# Minibinder design against an Actinomycetes HTH MarR-type domain-containing protein

Target sequence: MSAARPEPPDYVDEMMAVLVGRGADRAAEAKALAYRIRRLAHRLETEIKRELAPLGIDLCELELLACLIRTEPDHRLSAGQLVADLQLTSGAVTNRVRQLEQKGWVTRDFDPSDRRSVLVTLTPAGEKRAMEVFAVKTDTEHAVLSALSPPTQRRINNDLRTVLLSLENP

Starting binder: MSDDGSGTFEERYKREARARRRALRRAVKLEKDLRRRMRRGEITPEEADRRVNAAIARAKARGGAESDFLVMALETSRATLRRLAR

Here is the predicted structure of the unmutated complex.
């Protein structure tokens, strides 16, 4: 085996060579793809977290604000709905809402008819700040993915959409 | 102004990305400091407002892309601090 590779092997190439050498080559291409997807997702999240840290907002807080932004026209959700949407514990949502309120980016109201129901509303300044931080996140995503040409990114988007849709309609 | 592609789209995008990030970081740092001092009673809301307005004026006088992003971010900070002062 004397073929030279144009690029050095990555971790997944090395792992797959071991598995194939041991006769575990069934579905090897799908396995390599799954590993690369997971590694890239982790690396992308790490880069985003690094860029957000000096901006005084963590990724979870930003995602909470995104949930509010998407809720038209009031930008308002109950704490329970935020728990469901973010798939966090009730305590984690409560803590983040309190931090965002202290920053002036959300407000809290209690439902008079249900004392356990807290309504969280995005403030206009919170919306503007969230959009400013989203722009930094977008810049980070662009930089990480810039090794891929725009046509290649489009092809990958289409292929990933196909897989995700198949999972929604098993 | 004539379209001058001497700077590639990617180079221009990277410059703007850095400017946006630096501007937002600067505004957030000032906002956080003023919020802390107001909470502790070390400055009044009126003094915090004056300091943000002075920062906006300095950024406008400097000009340029980073300063434009900074003005927008500081205006957001000003709105936040005014809400917290109520």
């Amino acid at each position: 085996m004397s073929a030279a590779r144009p690029e050095p092997p990555d971790y997944v190439d090395e792992m797959m060579a071991v598995l194939v050498g041991r006769g575990a080559d069934r579905a090897a291409e799908a396995k390599a793809l799954a590993y690369r997807i997971r590694r890239l997702a982790h690396r992308l999240e790490t880069e985003i977290k690094r860029e957000l840290a000096p901006l005084g907002i963590d990724l979870c807080e930003l995602e909470l604000l995104a949930c509010l932004i998407r809720t038209e026209p009031d930008h308002r959700l109950s704490a329970g709905q935020l728990v469901a949407d973010l798939q966090l514990t009730s305590g984690a949502v409560t803590n983040r809402v309190r931090q965002l309120e202290q920053k002036g980016w959300v407000t809290r109201d209690f439902d008079p008819s249900d004392r356990r129901s807290v309504l969280v509303t995005l403030t206009p300044a919170g919306e503007k700040r969230a959009m400013e931080v989203f722009a930094v996140k977008t810049d980070t995503e662009h930089a990480v993915l810039s090794a891929l040409s725009p046509p290649t990114q489009r092809r990958i988007n289409n292929d990933l959409r196909t897989v995700l849709l198949s999972l929604e309609n098993p | 102004m004539s379209d001058d592609g001497s700077g590639t789209f990617e180079e221009r995008y990277k410059r703007e990305a850095r400017a946006r990030r630096r501007a937002l970081r600067r505004a957030v740092k000032l906002e956080k400091d003023l919020r802390r001092r107001m909470r502790r009673g070390e400055i009044t809301p009126e003094e915090a407002d004056r300091r943000v307005n002075a920062a906006i004026a300095r950024a406008k006088a400097r000009g340029g892309a980073e300063s434009d992003f900074l003005v927008m971010a500081l205006e957001t900070s000003r709105a936040t601090l005014r809400r917290l002062a109520r």

All structures and effects described here were computed, with outcomes judged from predicted interfaces rather than measured.

## Around the target's K103 and R129

The first candidate, R35K, replaced a helix 1 arginine that rested against the target's K103. It ranked far below the starting design and had no reliable pose. Lysine keeps the charge, so arginine's reach or broad guanidinium group may have mattered, although the original contact hardly explains so large a drop.

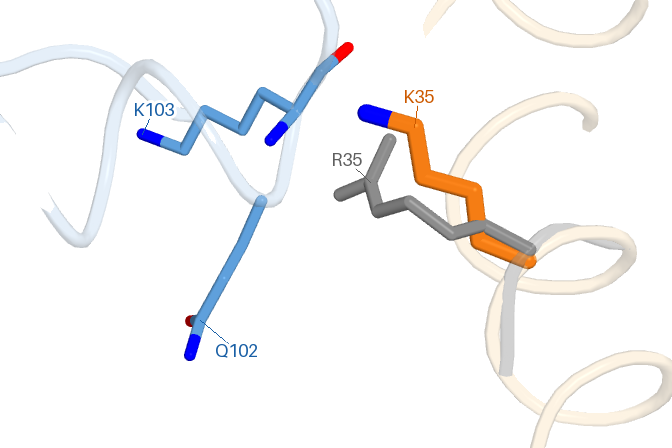
R35K overlaid on the earlier pose near target Q102 and K103, with the old side chain gray, the new one orange and target residues blue. These views use one predicted model apiece and draw its polar contacts as dashes; the description keeps to bonds found in a majority of the models.

E31I changed a helix 1 glutamate that formed a salt bridge with the target's R129. Predicted affinity decreased sharply, and the binder could not be placed with confidence. Isoleucine cannot pair with arginine, making the missing negative charge a likely cause.

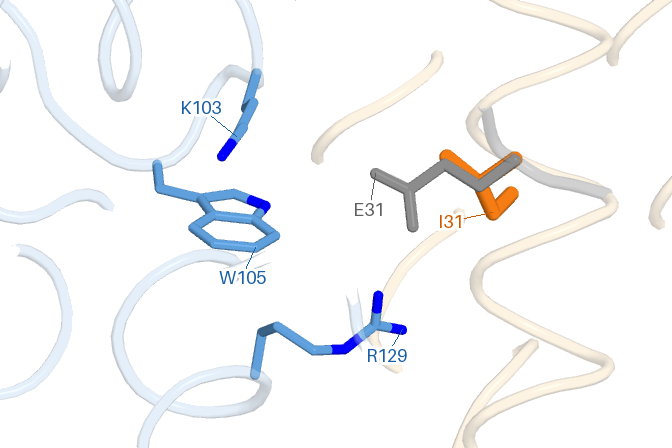
E31I superimposed on the earlier pose, with target K103, W105 and R129.

In helix 3, T80I replaced a threonine lying against the target's G104. The modelled interface improved, and this became the baseline. I80 packed against the target's A125 and R129, while binder R20 lost its contact with target A135 and binder T76 its contact with A125. The larger, nonpolar side chain probably suited the alanine methyl group and the arginine's hydrocarbon stem.

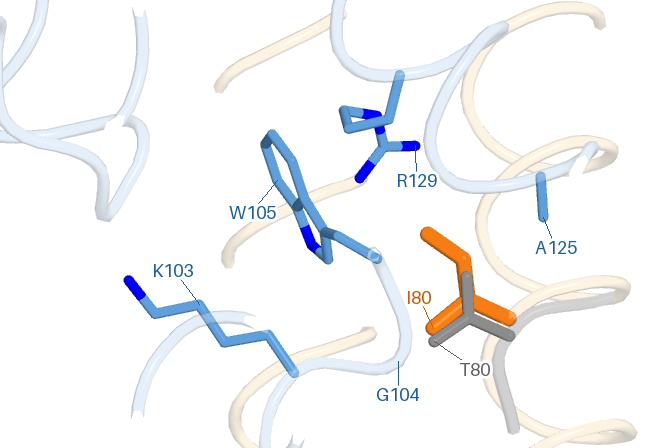
T80I among target K103, G104, W105, A125 and R129.

## The target's D139 and the binder's periphery

R20N removed the helix 1 arginine that made a salt bridge to the target's D139. The candidate underperformed badly in silico, with no dependable pose. Asparagine is short and neutral, so it presumably could not maintain that pairing.

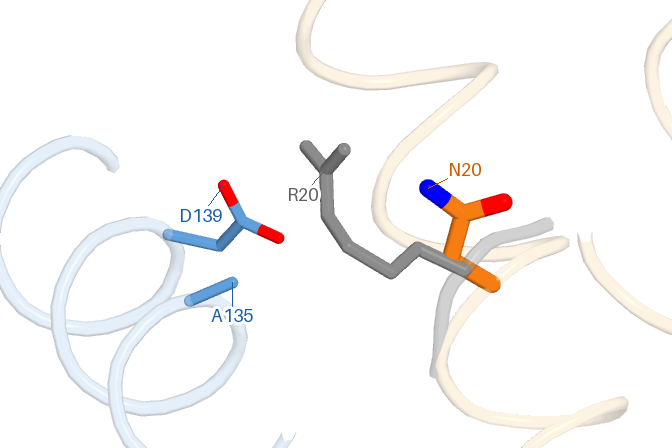
R20N placed on the earlier pose beside target A135 and D139.

R39E reversed a charge in helix 1 where the arginine had no consistent target contact. It was predicted to be harmless but was not kept. The glutamate found no steady partner either, which probably explains the tolerance.

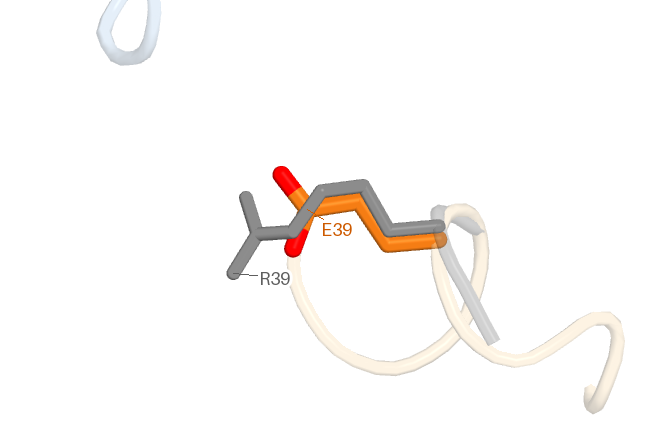
R39E, with no target residue near enough to draw.

M72A shortened a helix 3 methionine that only grazed the target's E132. The ranking hardly moved, and the baseline stood. Alanine made similarly marginal contact, suggesting that the long side chain had contributed little.

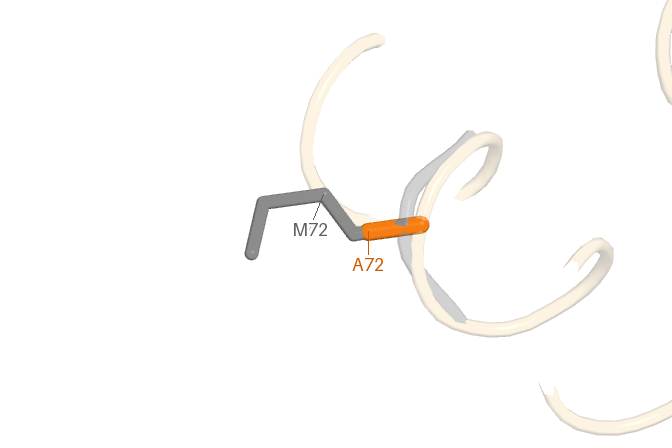
M72A, with no target residue within drawing range.

S6T/A23G/A65Q/M72A combined that replacement with changes in the N-terminal loop, helix 1 and helix 3, at positions lacking steady target contacts. This candidate outperformed the baseline in silico, and all four replacements were carried forward. The new residues made no additional contacts, but binder R20 again packed against target A135. A subtle shift in the helices is possible, though the contacts do not establish a cause. M72A had been neutral alone, and no single replacement could be credited.

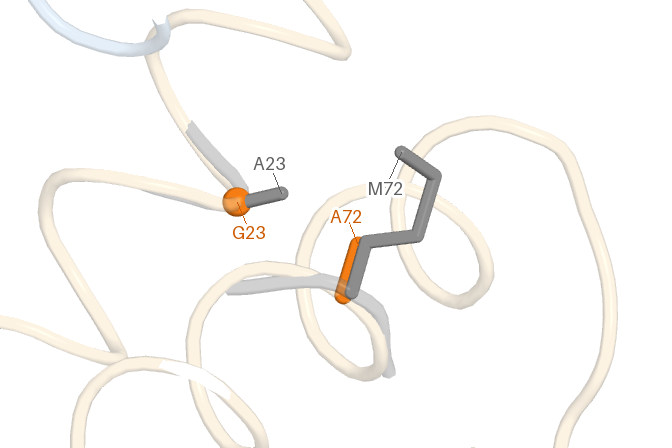
M72A and A23G, with no target residue close enough to show.

## The rim near the target's G56 and G104

K32H altered a helix 1 lysine that brushed the target's P54 and G56. Predicted affinity was essentially unchanged, and the replacement was set aside. Histidine lightly touched the target's L55 and G56, so neither side chain appeared to carry much of the interface.

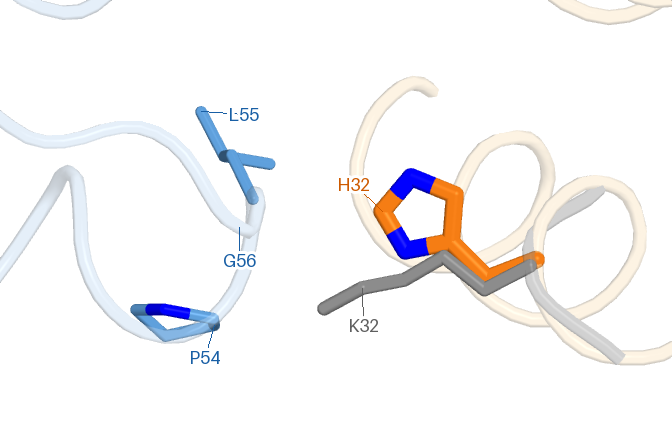
K32H next to target P54, L55 and G56.

R20L/R39Y/S77H/L84M spanned helices 1 and 3. In the baseline, R20 contacted the target's A135 and D139, R39 skimmed Q102, S77 hydrogen-bonded to R129, and L84 lay against K103 and G104. The combination was predicted to be very harmful and gave no trustworthy pose. Losing the salt bridge at binder position 20 was a plausible contributor, given R20N, but histidine might also have crowded the space serine occupied.

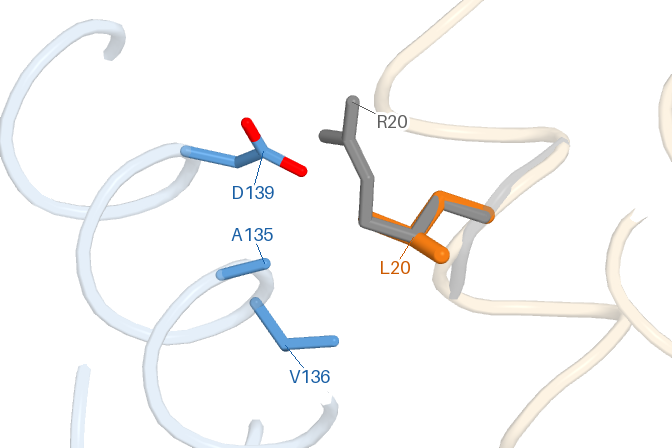
R20L mapped onto the earlier pose, with target A135, V136 and D139.

R83K replaced a helix 3 arginine that packed against the target's T123. It ranked level with the baseline and was not adopted. Lysine only glanced off the target's T107 and T123, suggesting that close packing there was dispensable.

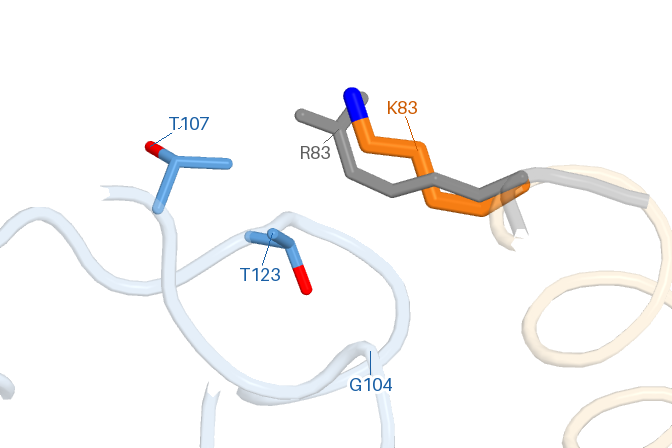
R83K facing target G104, T107 and T123.

## From the target's H142 to T123

E10A/Y13R/E31Y/A72G changed three helix 1 residues and one in helix 3. Binder E10 had grazed the target's H142, while Y13 had hydrogen-bonded to D139 and packed against both D139 and H142. E31 had paired with target R129, and A72 had brushed E132. The candidate ranked much lower, and its placement was uncertain. Removing the aromatic ring at position 13 or the acid at position 31 could each have contributed, as could a helix-loosening glycine.

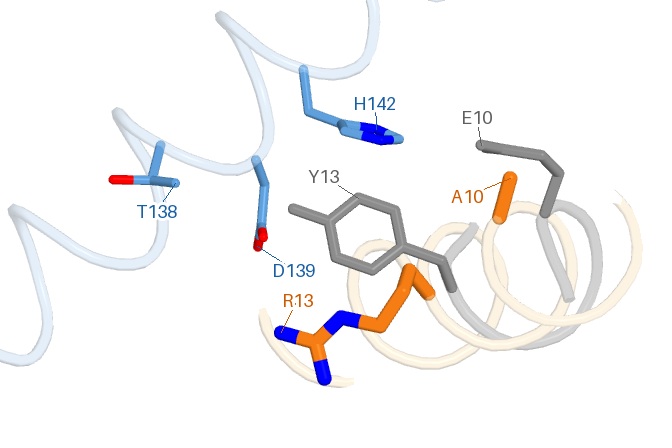
Y13R and E10A overlaid on the earlier pose near target T138, D139 and H142.

E31K put a positive charge in place of the binder's salt-bridge partner for target R129. Predicted affinity fell steeply, with no credible pose. Lysine might repel the arginine, but neutral isoleucine had also fared poorly, so loss of the glutamate's pairing was the simpler shared explanation.

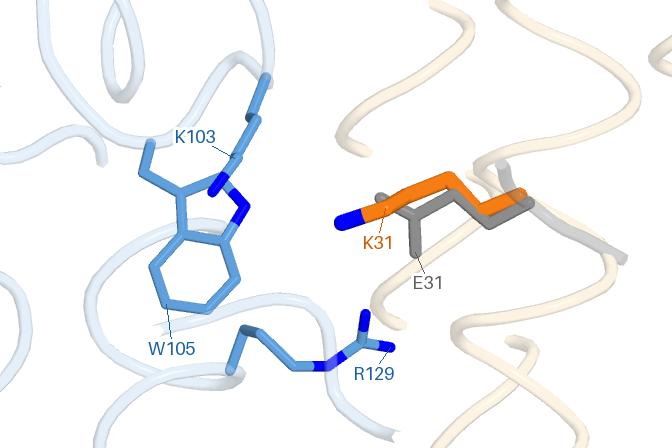
E31K superimposed on the earlier pose, with target K103, W105 and R129.

R83W introduced a large aromatic ring where the binder's arginine met target T123. The modelled interface was about as good as before, so the baseline kept R83. Tryptophan packed against the target's G104, T107 and T123, and binder T76 added packing against E132. Together with R83K, this suggested a permissive edge where extra contact brought little benefit.

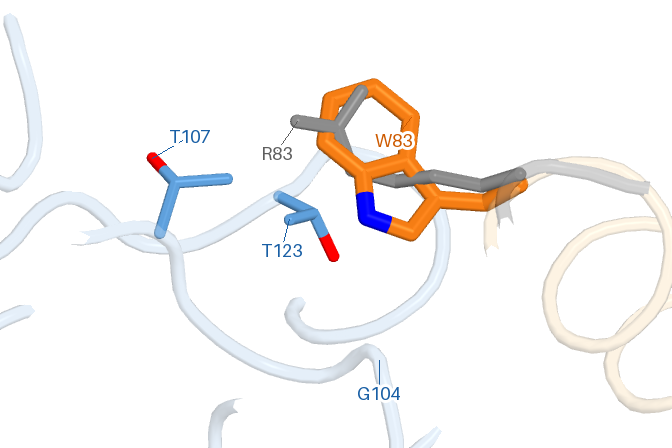
R83W alongside target G104, T107 and T123.

## Between the target's L55 and E132

E10D/L24E/R25F/L84V included the middle of helix 1, where L24 nestled among the target's L55, R129, E132 and V133, and R25 paired with E51 and leaned on P54. Binder E10 lightly touched target H142, and L84 packed against K103 and G104. The candidate fell far behind in silico and lacked a reliable pose. A carboxylate in a largely nonpolar site beside target E132 was a likely liability, though the loss of R25's salt bridge and the other changes were not separated from it.

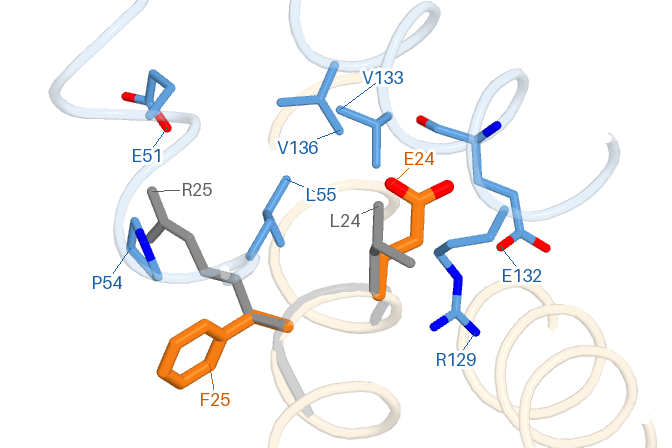
L24E and R25F on the earlier pose, with target E51, P54, L55, R129, E132 and V133.

Y13R/R25K/V28Y/A73L replaced the binder's tyrosine at target D139 and H142, its arginine at E51 and P54, and its valine against L55. It also enlarged helix 3's A73, whose backbone hydrogen-bonded to target R129. The predicted effect was severely harmful, and no convincing pose emerged. Bulkier residues at positions 28 and 73 may have obstructed close approach, but the lost tyrosine offered another explanation.

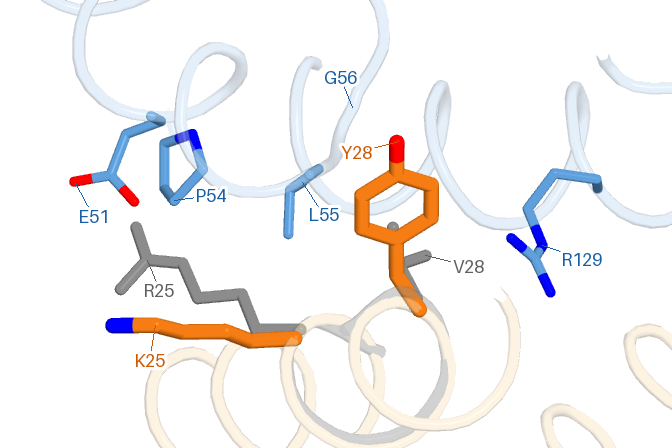
V28Y and R25K near target E51, P54, L55, G56 and R129.

L24I/T76S/S77A/I80T changed four binder residues that all contacted the target's R129. L24 also touched the target's L55, E132 and V133, T76 packed against K128 and hydrogen-bonded to E132, and I80 met A125. The modelled interface deteriorated greatly, although a pose remained. I24 retained only L55 and E132, and S76 kept K128 and its hydrogen bond but left R129. A77 could not form serine's hydrogen bond and just brushed R129, while T80 skimmed K103, W105 and A125. This collective retreat from R129 probably drove the decline, consistent with the earlier advantage of isoleucine at position 80.

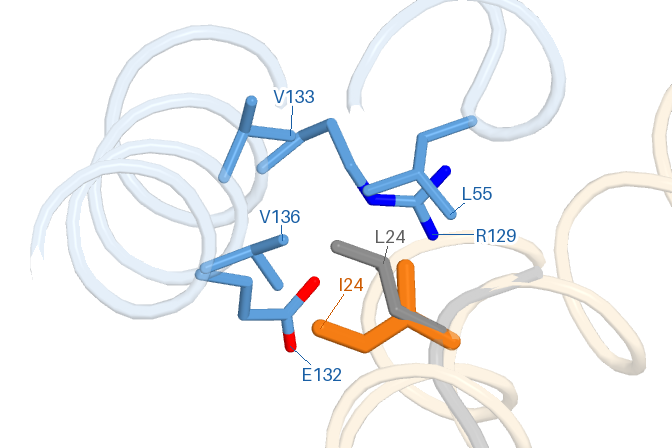
L24I amid target L55, R129, E132, V133 and V136.

R21V/L24I/V28E/E31D ran along helix 1. It affected the binder's salt bridges from R21 to target E51 and from E31 to target R129, along with the packing of L24 and V28 around target L55. It ranked far lower and could not be positioned confidently. Valine removed a charge partner, glutamate put charge against a leucine, and aspartate shortened the reach toward R129. Any of these, or the altered branching at position 24, might have contributed.

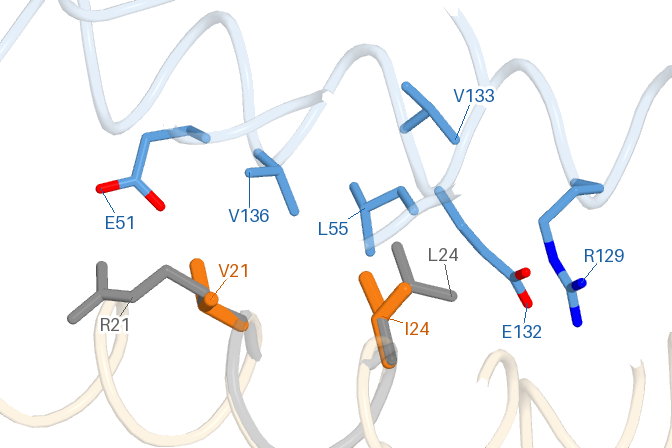
L24I and R21V overlaid on the earlier pose, with target E51, L55, R129, E132 and V133.

## The resulting design and the target's preferences

The best design carried S6T/A23G/A65Q/M72A/T80I. It ranked far above the start and had a confidently predicted interface.

Final binder: MSDDGTGTFEERYKREARARRRGLRRAVKLEKDLRRRMRRGEITPEEADRRVNAAIARAKARGGQESDFLVAALETSRAILRRLAR

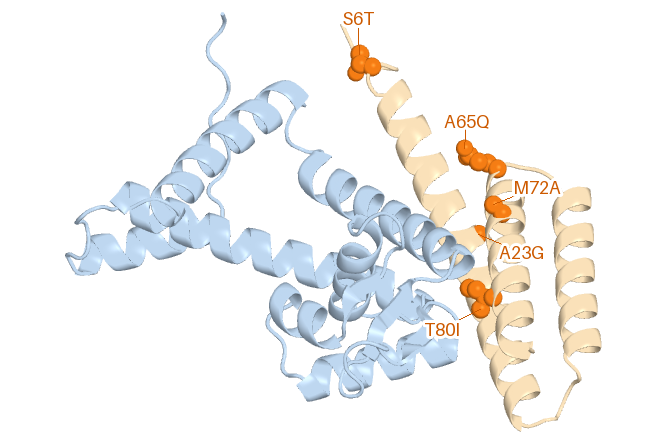
The whole final complex, with the target pale blue, the binder pale orange and side chains that differ from the start as orange spheres.

The predictions favored a binder that surrounded the target's R129, with E31 supplying a negative charge, I80 nonpolar packing, S77 and the A73 backbone hydrogen bonds, and T76 further packing. They also favored arginine at binder position 20, opposite target D139, and at position 35, for less clear reasons. Single replacements supported the choices at positions 20, 31, 35 and 80.

Evidence elsewhere came from combined replacements and was less specific. It favored keeping the binder's nonpolar L24 and V28 against target L55, aromatic Y13 at D139 and H142, positive R21 and R25 near E51, and L84 against K103 and G104. Binder positions 32, 39, 72 and 83 tolerated the single changes tried, without a predicted gain. On this evidence, a design should avoid removing the charge partners of target R129 and D139, placing acids against L55, or crowding or stripping away the residues around R129.